Q: What chemical problem does this site pose for a nanobody?

A: It is a mixed surface. Greasy and aromatic side chains sit among acids, a lysine, a histidine and an asparagine, spread over helices, strands and loops. A binder has to cover the nonpolar parts while giving the polar and charged groups suitable partners. The target is subunit F of the Na(+)-translocating NADH-quinone reductase from Flavobacteriales, possibly one domain of it.

Q: These are the two chains, each numbered sequentially from its first residue.
Target sequence: MEPLSQQDLHHLAMNHVGKELEKQGFEFIAINSQLKKHPQFVCVDKPTNTLHFVMVQAVTYPDNPADYDVLFMETFINHAKGKKAKVLFAGVGFANAEDFEKPILKNQDYILHYEGIKEIL
Starting nanobody: QVQLVESGGSLVQPGGSLRLSCAASGRTSILIKMGWFRQAPGKEREFVAAINLRSGSTNYADSAKGRFTLSRDNTKNTVYLQMNSLKPDDTAVYYCAATYFDSGIRSEDAYMYWGQGTQVTVSS

Backbone model:
């Protein structure tokens, strides 16, 4: 049985966050699913037509999904300001459902920890 | 943003064939992968097959290999599941699913959009 790759976890996290974005009424303009391609979502809030850049992070236990690279985020915020876009962050944590010390395996149960979308800018 | 509508479910005899269709509408340009899941009474929904809409690459659950063929018509935003050599164990509600990435993950968690389902019944 193969462990889930970081790219796999990234895709699962994006799917989870994408469902929430759509439920909140966002319209997707662009989706970047490859690791290290930012932002993961470019979307607009239909009522205001305001551009939003959504940064999605997937981590595994014991890393904290809310902890992002502050220096990178600051640079990205400056980019978003130049585009008159708001910045949203969503961190998603994953763990092996049977033993937190073991890798998460493909097509097996896992624990997902998610505290929602947070506005950064 | 995307709606999926399944069709083609019916009653068939064991050994028979059936073709299911799933039509996608709405913002279909964001879709990368479509597939089929099924749920028999009292059981969990399980993966059947999926197709990458860009490459045409397919993958099948072991229970479907050799009997089911998944294909696509991108001009109609439709995928088809040709089911041959049907068995009573194939009786289930078949659900179409779609998402905007292709990860090889077969779990429901990898799919964003779902249809309402179409009933397939194989008489014993």
């Amino acid at each position: 049985m193969e462990p889930l790759s970081q790219q796999d976890l990234h895709h699962l996290a994006m799917n989870h966050v994408g469902k929430e974005l759509e439920k909140q009424g966002f319209e997707f303009i662009a989706i970047n699913s490859q690791l290290k391609k930012h932002p993961q979502f470019v979307c607009v809030d239909k009522p205001t037509n305001t551009l939003h850049f959504v940064m999605v992070q997937a981590v595994t236990y014991p890393d904290n999904p809310a902890d992002y690279d502050v220096l990178f985020m600051e640079t990205f915020i400056n980019h978003a300001k130049g585009k008159k876009a708001k910045v949203l962050f969503a961190g998603v944590g994953f763990a092996n459902a049977e033993d937190f010390e073991k890798p998460i395996l493909k097509n097996q149960d896992y624990i997902l920890h998610y505290e929602g979308i947070k506005e950064i800018l | 943003q995307v709606q999926l509508v399944e069709s083609g479910g019916s009653l068939v005899q064991p050994g028979g064939s059936l073709r299911l269709s799933c039509a996608a509408s709405g913002r279909t340009s964001i879709l990368i992968k479509m597939g089929w899941f099924r749920q028999a009474p009292g059981k969990e929904r399980e993966f059947v097959a999926a197709i990458n809409l860009r490459s045409g690459s397919t993958n099948y659950a072991d229970s479907a290999k050799g009997r089911f063929t998944l294909s696509r018509d991108n001009t109609k935003n439709t995928v088809y599941l040709q089911m041959n050599s049907l068995k009573p164990d194939d009786t289930a509600v078949y659900y179409c699913a779609a998402t905007y990435f292709d990860s090889g993950i077969r779990s429901e968690d990898a799919y964003m959009y779902w249809g309402q389902g179409t009933q397939v019944t194989v008489s014993s």
How does the starting nanobody sit on the target, and how firm is that picture?

A: Every structure and every ranking here is computed, not measured, so actual binding remains unknown. In the model, CDR3 does most of the work. Binder Y100 packs on target I31 and F41, F101 on H11 and N15, I105 on L4, D8 and L12, and M112 on G18, K19, E22 and F28. Outside CDR3, binder R27 forms a salt bridge with target E27, and Q1 packs on E22 and F28.

Q: Take F101Y/S103T first. What do those two CDR3 residues do in the template?

A: F101 packs on target H11 and N15, while S103 only grazes D8 and H11. The pair is predicted to be tolerated: the design scores level with the template, which stays unchanged. Y101 keeps H11 but loses N15, and T103 has no steady contact. The backbone of binder M112 gains a hydrogen bond to N15. Perhaps the gain offsets the loss, since tyrosine keeps the aromatic ring.

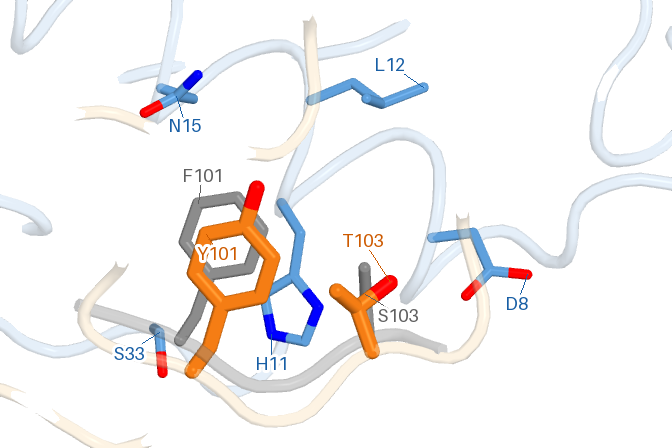
F101Y and S103T in close-up, with the old side chains gray, the new ones orange and target residues including H11 and N15 blue. Here and below, any dashes link polar atoms that lie close in one sampled model; the text counts only contacts that most of the models share.

Q: What about Y100D/S103R, which brings a negative charge and a positive one into CDR3?

A: Y100 packs on target I31 and F41, and its side chain hydrogen-bonds to the backbone of M14. S103 lies lightly against D8 and H11. The double substitution is predicted to be severely damaging, and the template stands. The model no longer places the binder with confidence, so there are no new contacts to read. A likely reason is that aspartate puts a small charged group where an aromatic ring covered greasy residues, though the pair doesn't separate that from the effect of S103R.

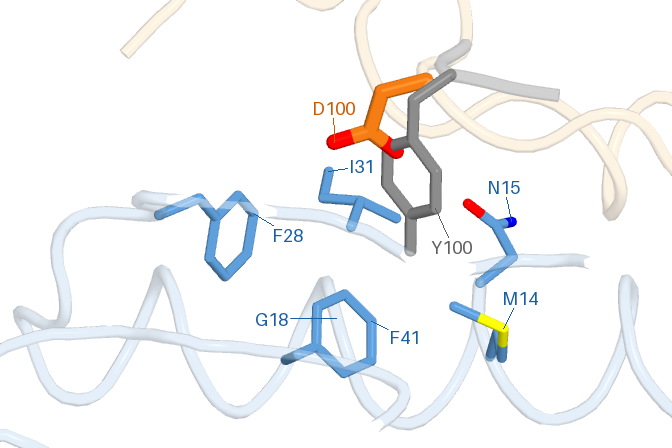
Y100D laid onto the earlier design's pose, near target M14, I31 and F41.

Q: Next is A110T/M112D. What is at stake at those positions?

A: A110 makes only slight contact with target L12 and N15. M112 is more involved, packing on G18, K19, E22 and F28. This design ranks far lower than the template and is set aside. Its placement is also uncertain, so the contacts can't explain the drop. Aspartate would trade a greasy side chain for a negative charge near E22, which may be the main problem, but A110T could contribute too.

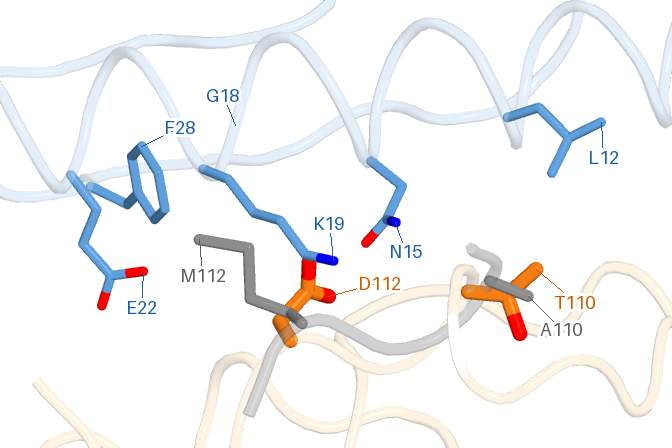
A110T and M112D, with target L12, N15, K19, E22 and F28 nearby.

Q: D102E/I105L makes two conservative changes. Where do they fall?

A: D102 just brushes target H11, while I105 packs on L4, D8 and L12. The design scores plainly above the template, so both substitutions are carried forward. E102 touches H11 as lightly as before. L105 keeps D8 and L12 but not L4, and the backbone of M112 gains a hydrogen bond to N15. Leucine preserves the greasy character facing L12, but the contacts don't show which substitution brings the improvement.

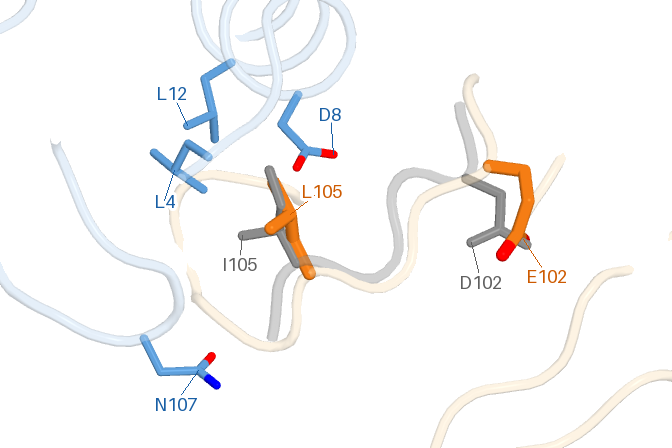
D102E and I105L beside target L4, D8 and L12.

Q: Y100W/Y111S keeps an aromatic ring at one position and removes one at the other. How does it fare?

A: In the template, Y100 packs on I31 and F41 and its side chain hydrogen-bonds to the backbone of M14. Y111 hydrogen-bonds to N15 through its own backbone. The pair is predicted to destabilize the complex strongly, and the template is kept. No reliable arrangement emerges for the new side chains. Tryptophan is bulkier than tyrosine and serine is much smaller, so either change in size could be responsible; the paired result can't say which.

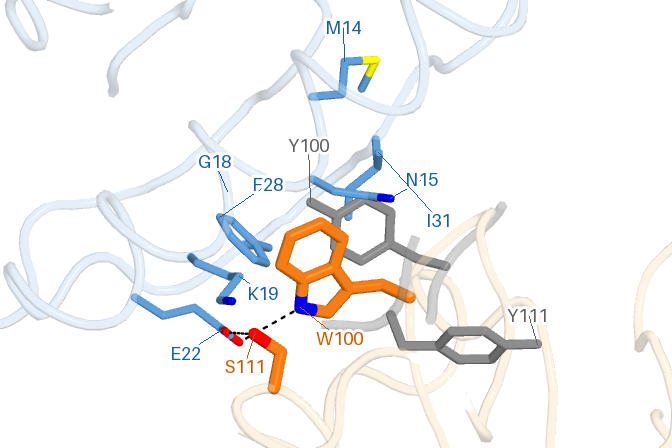
Y100W and Y111S, with target M14, N15, K19, F28 and I31 drawn.

Q: A110I is a single substitution. What does the alanine do beforehand?

A: Very little: it lies lightly against target L12 and N15. With isoleucine there, the design is expected to have plainly enhanced affinity, and A110I joins the template. I110 packs on L12, and its neighbors shift as well. Y100 now packs on F28 and F101 on M14 and S33, while the side-chain hydrogen bond from Y100 to the M14 backbone and the backbone bond from M112 to N15 disappear. The larger nonpolar side chain probably covers L12 better than alanine can.

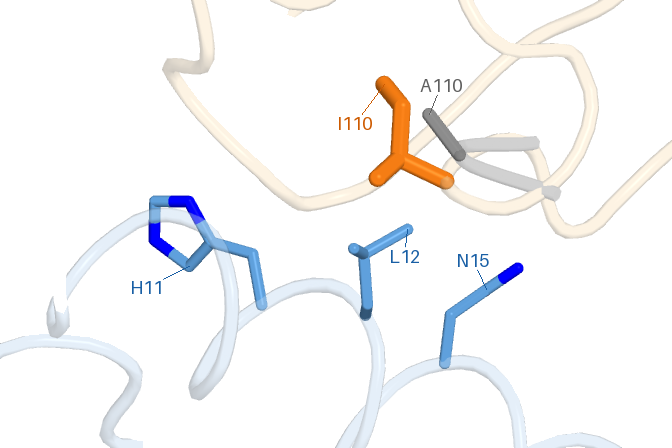
A110I against target H11, L12 and N15.

Q: M112T replaces a long greasy residue with a short polar one. What does M112 contribute at this point?

A: It packs on target G18, K19 and F28. Even so, threonine is predicted to be strongly advantageous: the design ranks far higher, and M112T becomes part of the template. T112 gives up packing on G18 and F28 but still packs on K19, and its side chain hydrogen-bonds to N15. The salt bridge between binder R27 and target E27 also appears in this model. A small, neutral, polar side chain seems to suit the neighborhood of N15 better than a greasy one.

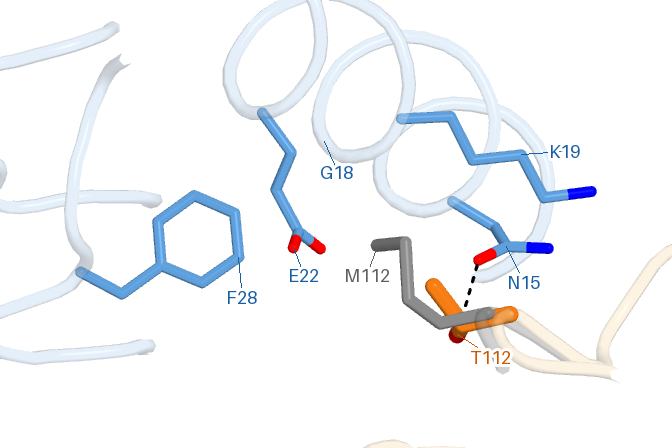
M112T near target N15, G18, K19, E22 and F28.

Q: I30F/I110A enlarges a CDR1 residue and returns position 110 to alanine. What do the two isoleucines touch?

A: Binder I30 barely reaches target F28, whereas I110 packs on H11 and L12. The design scores below the template, which stays in place. F30 does pack on target F28, A30 and I31, but A110 falls back to slight contact with L12 and N15. The backbones of binder R106 and S107 gain hydrogen bonds to target N107. Losing greasy cover at position 110 may outweigh these gains, though I30F is not tested alone.

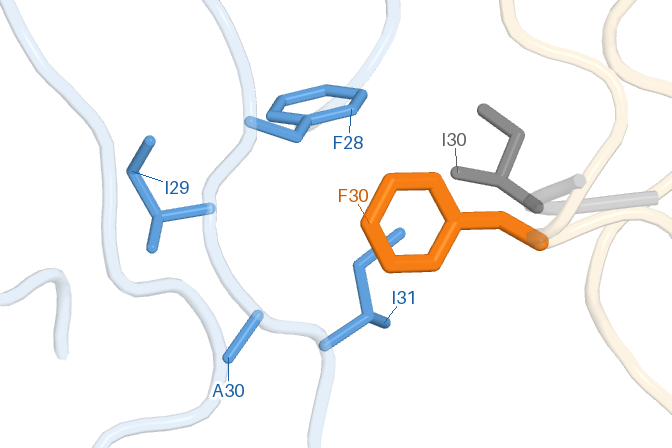
I30F beside target F28, A30 and I31.

Q: Y100V/D109P changes two CDR3 residues with different roles. What are those roles?

A: Y100 packs on target F28, I31 and F41. D109 hydrogen-bonds to N15 through its backbone and to Y110 through its side chain. The double substitution is predicted to be highly damaging, so neither change is kept. The binder's placement becomes unreliable. Valine has no aromatic ring to spread over the greasy patch, and proline has no acid group to reach Y110. Either loss could matter, and the result doesn't divide the blame.

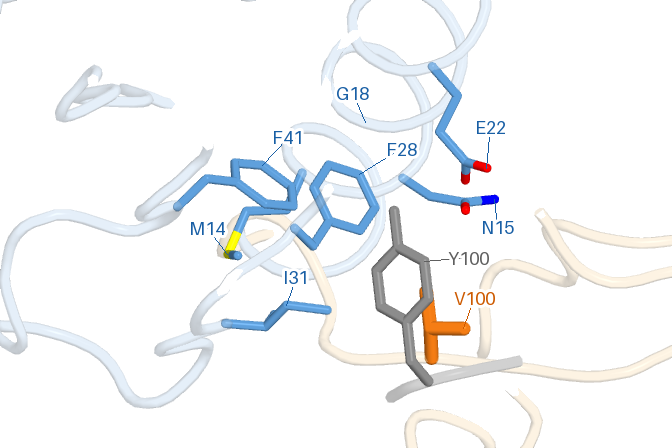
Y100V laid onto the earlier design's pose, near target F28, I31 and F41.

Q: How does F101L compare, with a greasy side chain but no ring?

A: F101 packs on target H11, M14, N15 and S33. Leucine is predicted to be tolerated, with no clear change in rank, and the template keeps phenylalanine. L101 still packs on H11, M14 and N15 but not S33. Binder S103 gains packing on H11, while the backbone bond from Y111 to K19 and the packing of T112 on K19 are lost. Leucine's nonpolar bulk appears to be enough here.

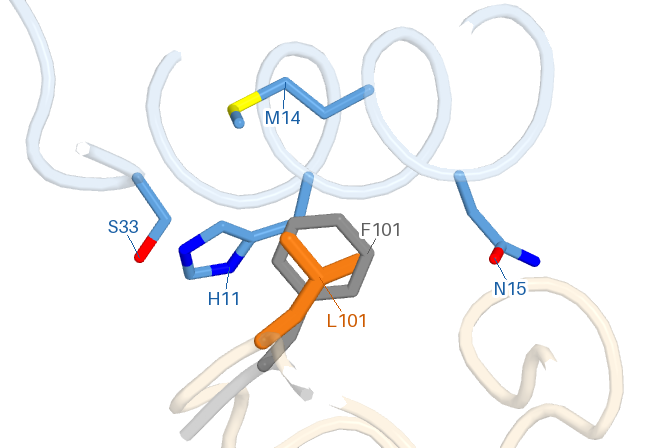
F101L with target H11, M14, N15 and S33.

Q: L105E/T112R adds a negative charge and a positive one. What do the current residues do?

A: L105 packs on target L4, D8, L12 and K106. T112 hydrogen-bonds to N15 and packs on K19. The design ranks far below the template and is not adopted. R112 forms a salt bridge with E22 and still packs on K19, yet E105 has no steady contact. I110 also loses its packing on H11 and L12, and D109 its bond to Y110. Glutamate is a poor match for greasy L4 and L12 and would sit near acidic D8, which may explain much of the loss, but T112R can't be cleared.

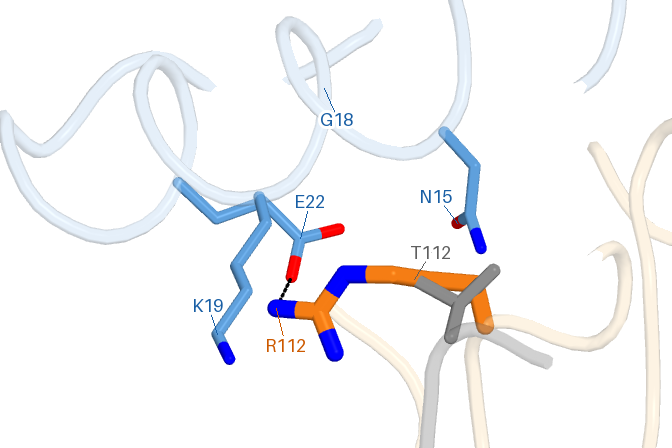
T112R near target N15, K19 and E22.

Q: I110G strips position 110 back to a hydrogen. What is removed?

A: The isoleucine's packing on target H11 and L12. The design is predicted to be less stable in complex than the template, so I110 stays. G110 makes only light contact with L12 and N15, and L105 loses its packing on L4 and K106. Small gains appear elsewhere, including S103 packing on H11. The likely cause is the missing nonpolar side chain.

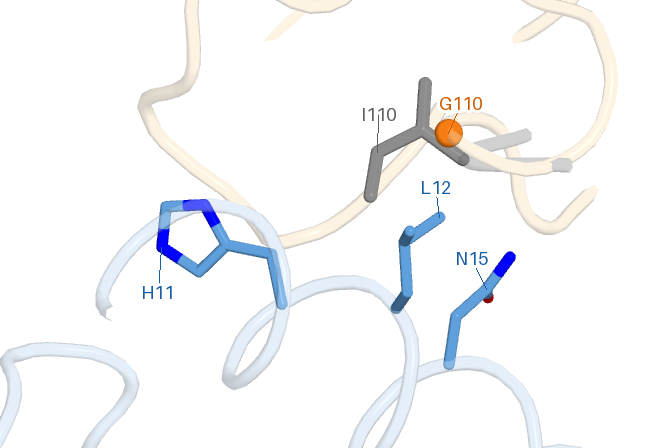
I110G beside target H11, L12 and N15.

Q: Y113F removes only a hydroxyl group. Does Y113 use it?

A: It does: the Y113 side chain hydrogen-bonds to target E22 as well as packing on it. Phenylalanine is expected to reduce affinity, and the template keeps tyrosine. F113 still packs on E22 but can't make the hydrogen bond, which leaves the acid without that polar partner. T112 also loses its packing on K19.

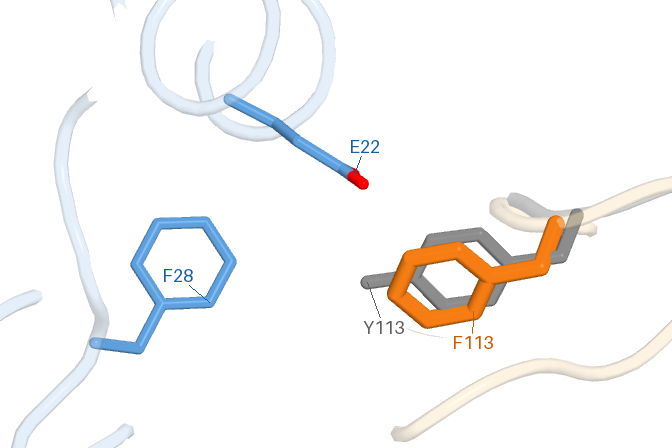
Y113F with target E22 and F28.

Q: Y100E tests an acid at position 100 by itself. What does it replace?

A: An aromatic ring that packs on target F28, I31 and F41. The substitution is predicted to be severely damaging, and the template is unchanged. E100 packs only on I31, the binder shifts on the target, and the salt bridge from R27 to E27 is lost. A negative charge is probably a poor substitute for an aromatic ring on this greasy patch.

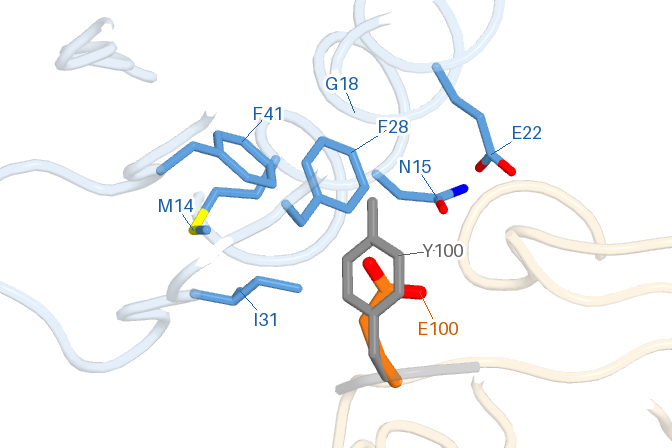
Y100E near target F28, I31 and F41.

Q: I110M keeps position 110 greasy but changes its shape. What happens to the contacts with H11 and L12?

A: I110 packs on both residues in the template. The methionine design nevertheless ranks lower, and isoleucine is retained. M110 packs on the same two residues, so its own contacts don't explain the drop. The one recorded loss is nearby, where L105 no longer packs on L12; the longer side chain may disturb that neighbor.

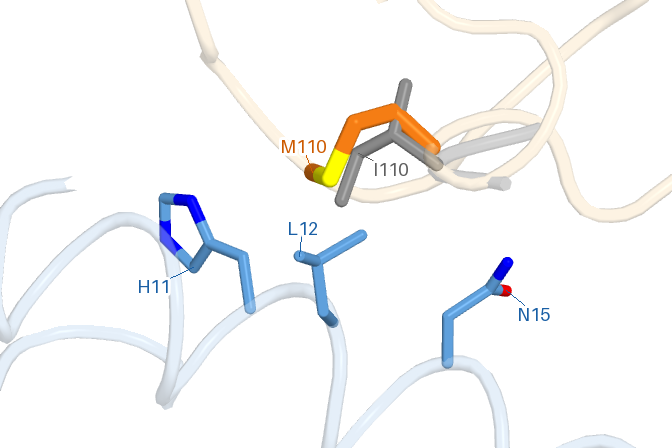
I110M against target H11, L12 and N15.

Q: Y111R puts a positive charge at position 111. What does Y111 do there?

A: Its backbone hydrogen-bonds to target N15 and K19. Arginine is predicted to destabilize the complex badly, and the template stands. The model finds no dependable placement for the variant. The recorded bonds come from the backbone, so they don't show directly why the side chain matters. Losing the aromatic ring is one plausible reason.

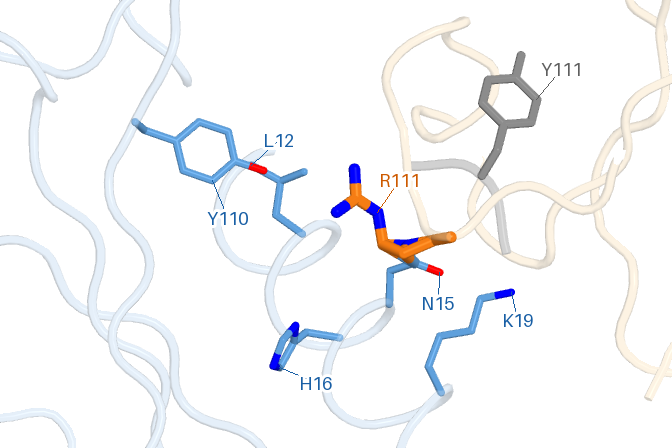
Y111R near target N15, K19 and Y110.

Q: Which design comes out on top, then?

A: The template as it stands after M112T, carrying D102E, I105L, A110I and M112T. It is predicted to rank far above the starting nanobody.
Best design: QVQLVESGGSLVQPGGSLRLSCAASGRTSILIKMGWFRQAPGKEREFVAAINLRSGSTNYADSAKGRFTLSRDNTKNTVYLQMNSLKPDDTAVYYCAATYFESGLRSEDIYTYWGQGTQVTVSS
In its confident model, Y100 covers F28, I31 and F41, while L105 and I110 share L12. T112 and the backbones of D109 and Y111 bond to N15, Y113 bonds to E22, and R27 pairs with E27.

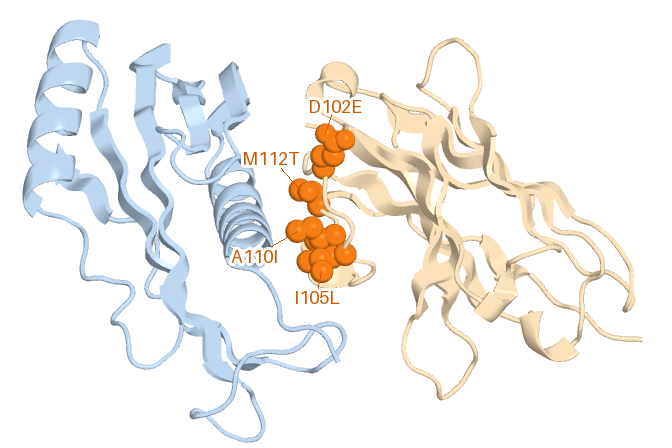
The whole complex, with the target pale blue, the binder pale orange and the side chains that differ from the start shown as orange spheres.

Q: What does this target want from a binder?

A: The predictions favor tyrosine at position 100, over the F28, I31 and F41 patch. Glutamate fails there alone, and aspartate, tryptophan and valine fail in pairs. Position 110 wants isoleucine facing H11 and L12: glycine and methionine both rank lower, as does alanine. Position 105 suits a greasy residue such as leucine, and an acid there looks risky, although glutamate was tried only alongside T112R.

Position 112 favors small, neutral threonine beside N15 and K19. Aspartate and arginine appear only in failed pairs, so the case against charge there is suggestive. Tyrosine at 113 should keep its hydroxyl for E22, and tyrosine at 111 should stay, since arginine alone is badly damaging. Position 101 is more forgiving: leucine is tolerated, as is tyrosine alongside S103T. D109 is best left alone, though proline there was tested only with Y100V. Above all, avoid placing acids against the greasy patches, and don't judge a substitution by its number of contacts alone.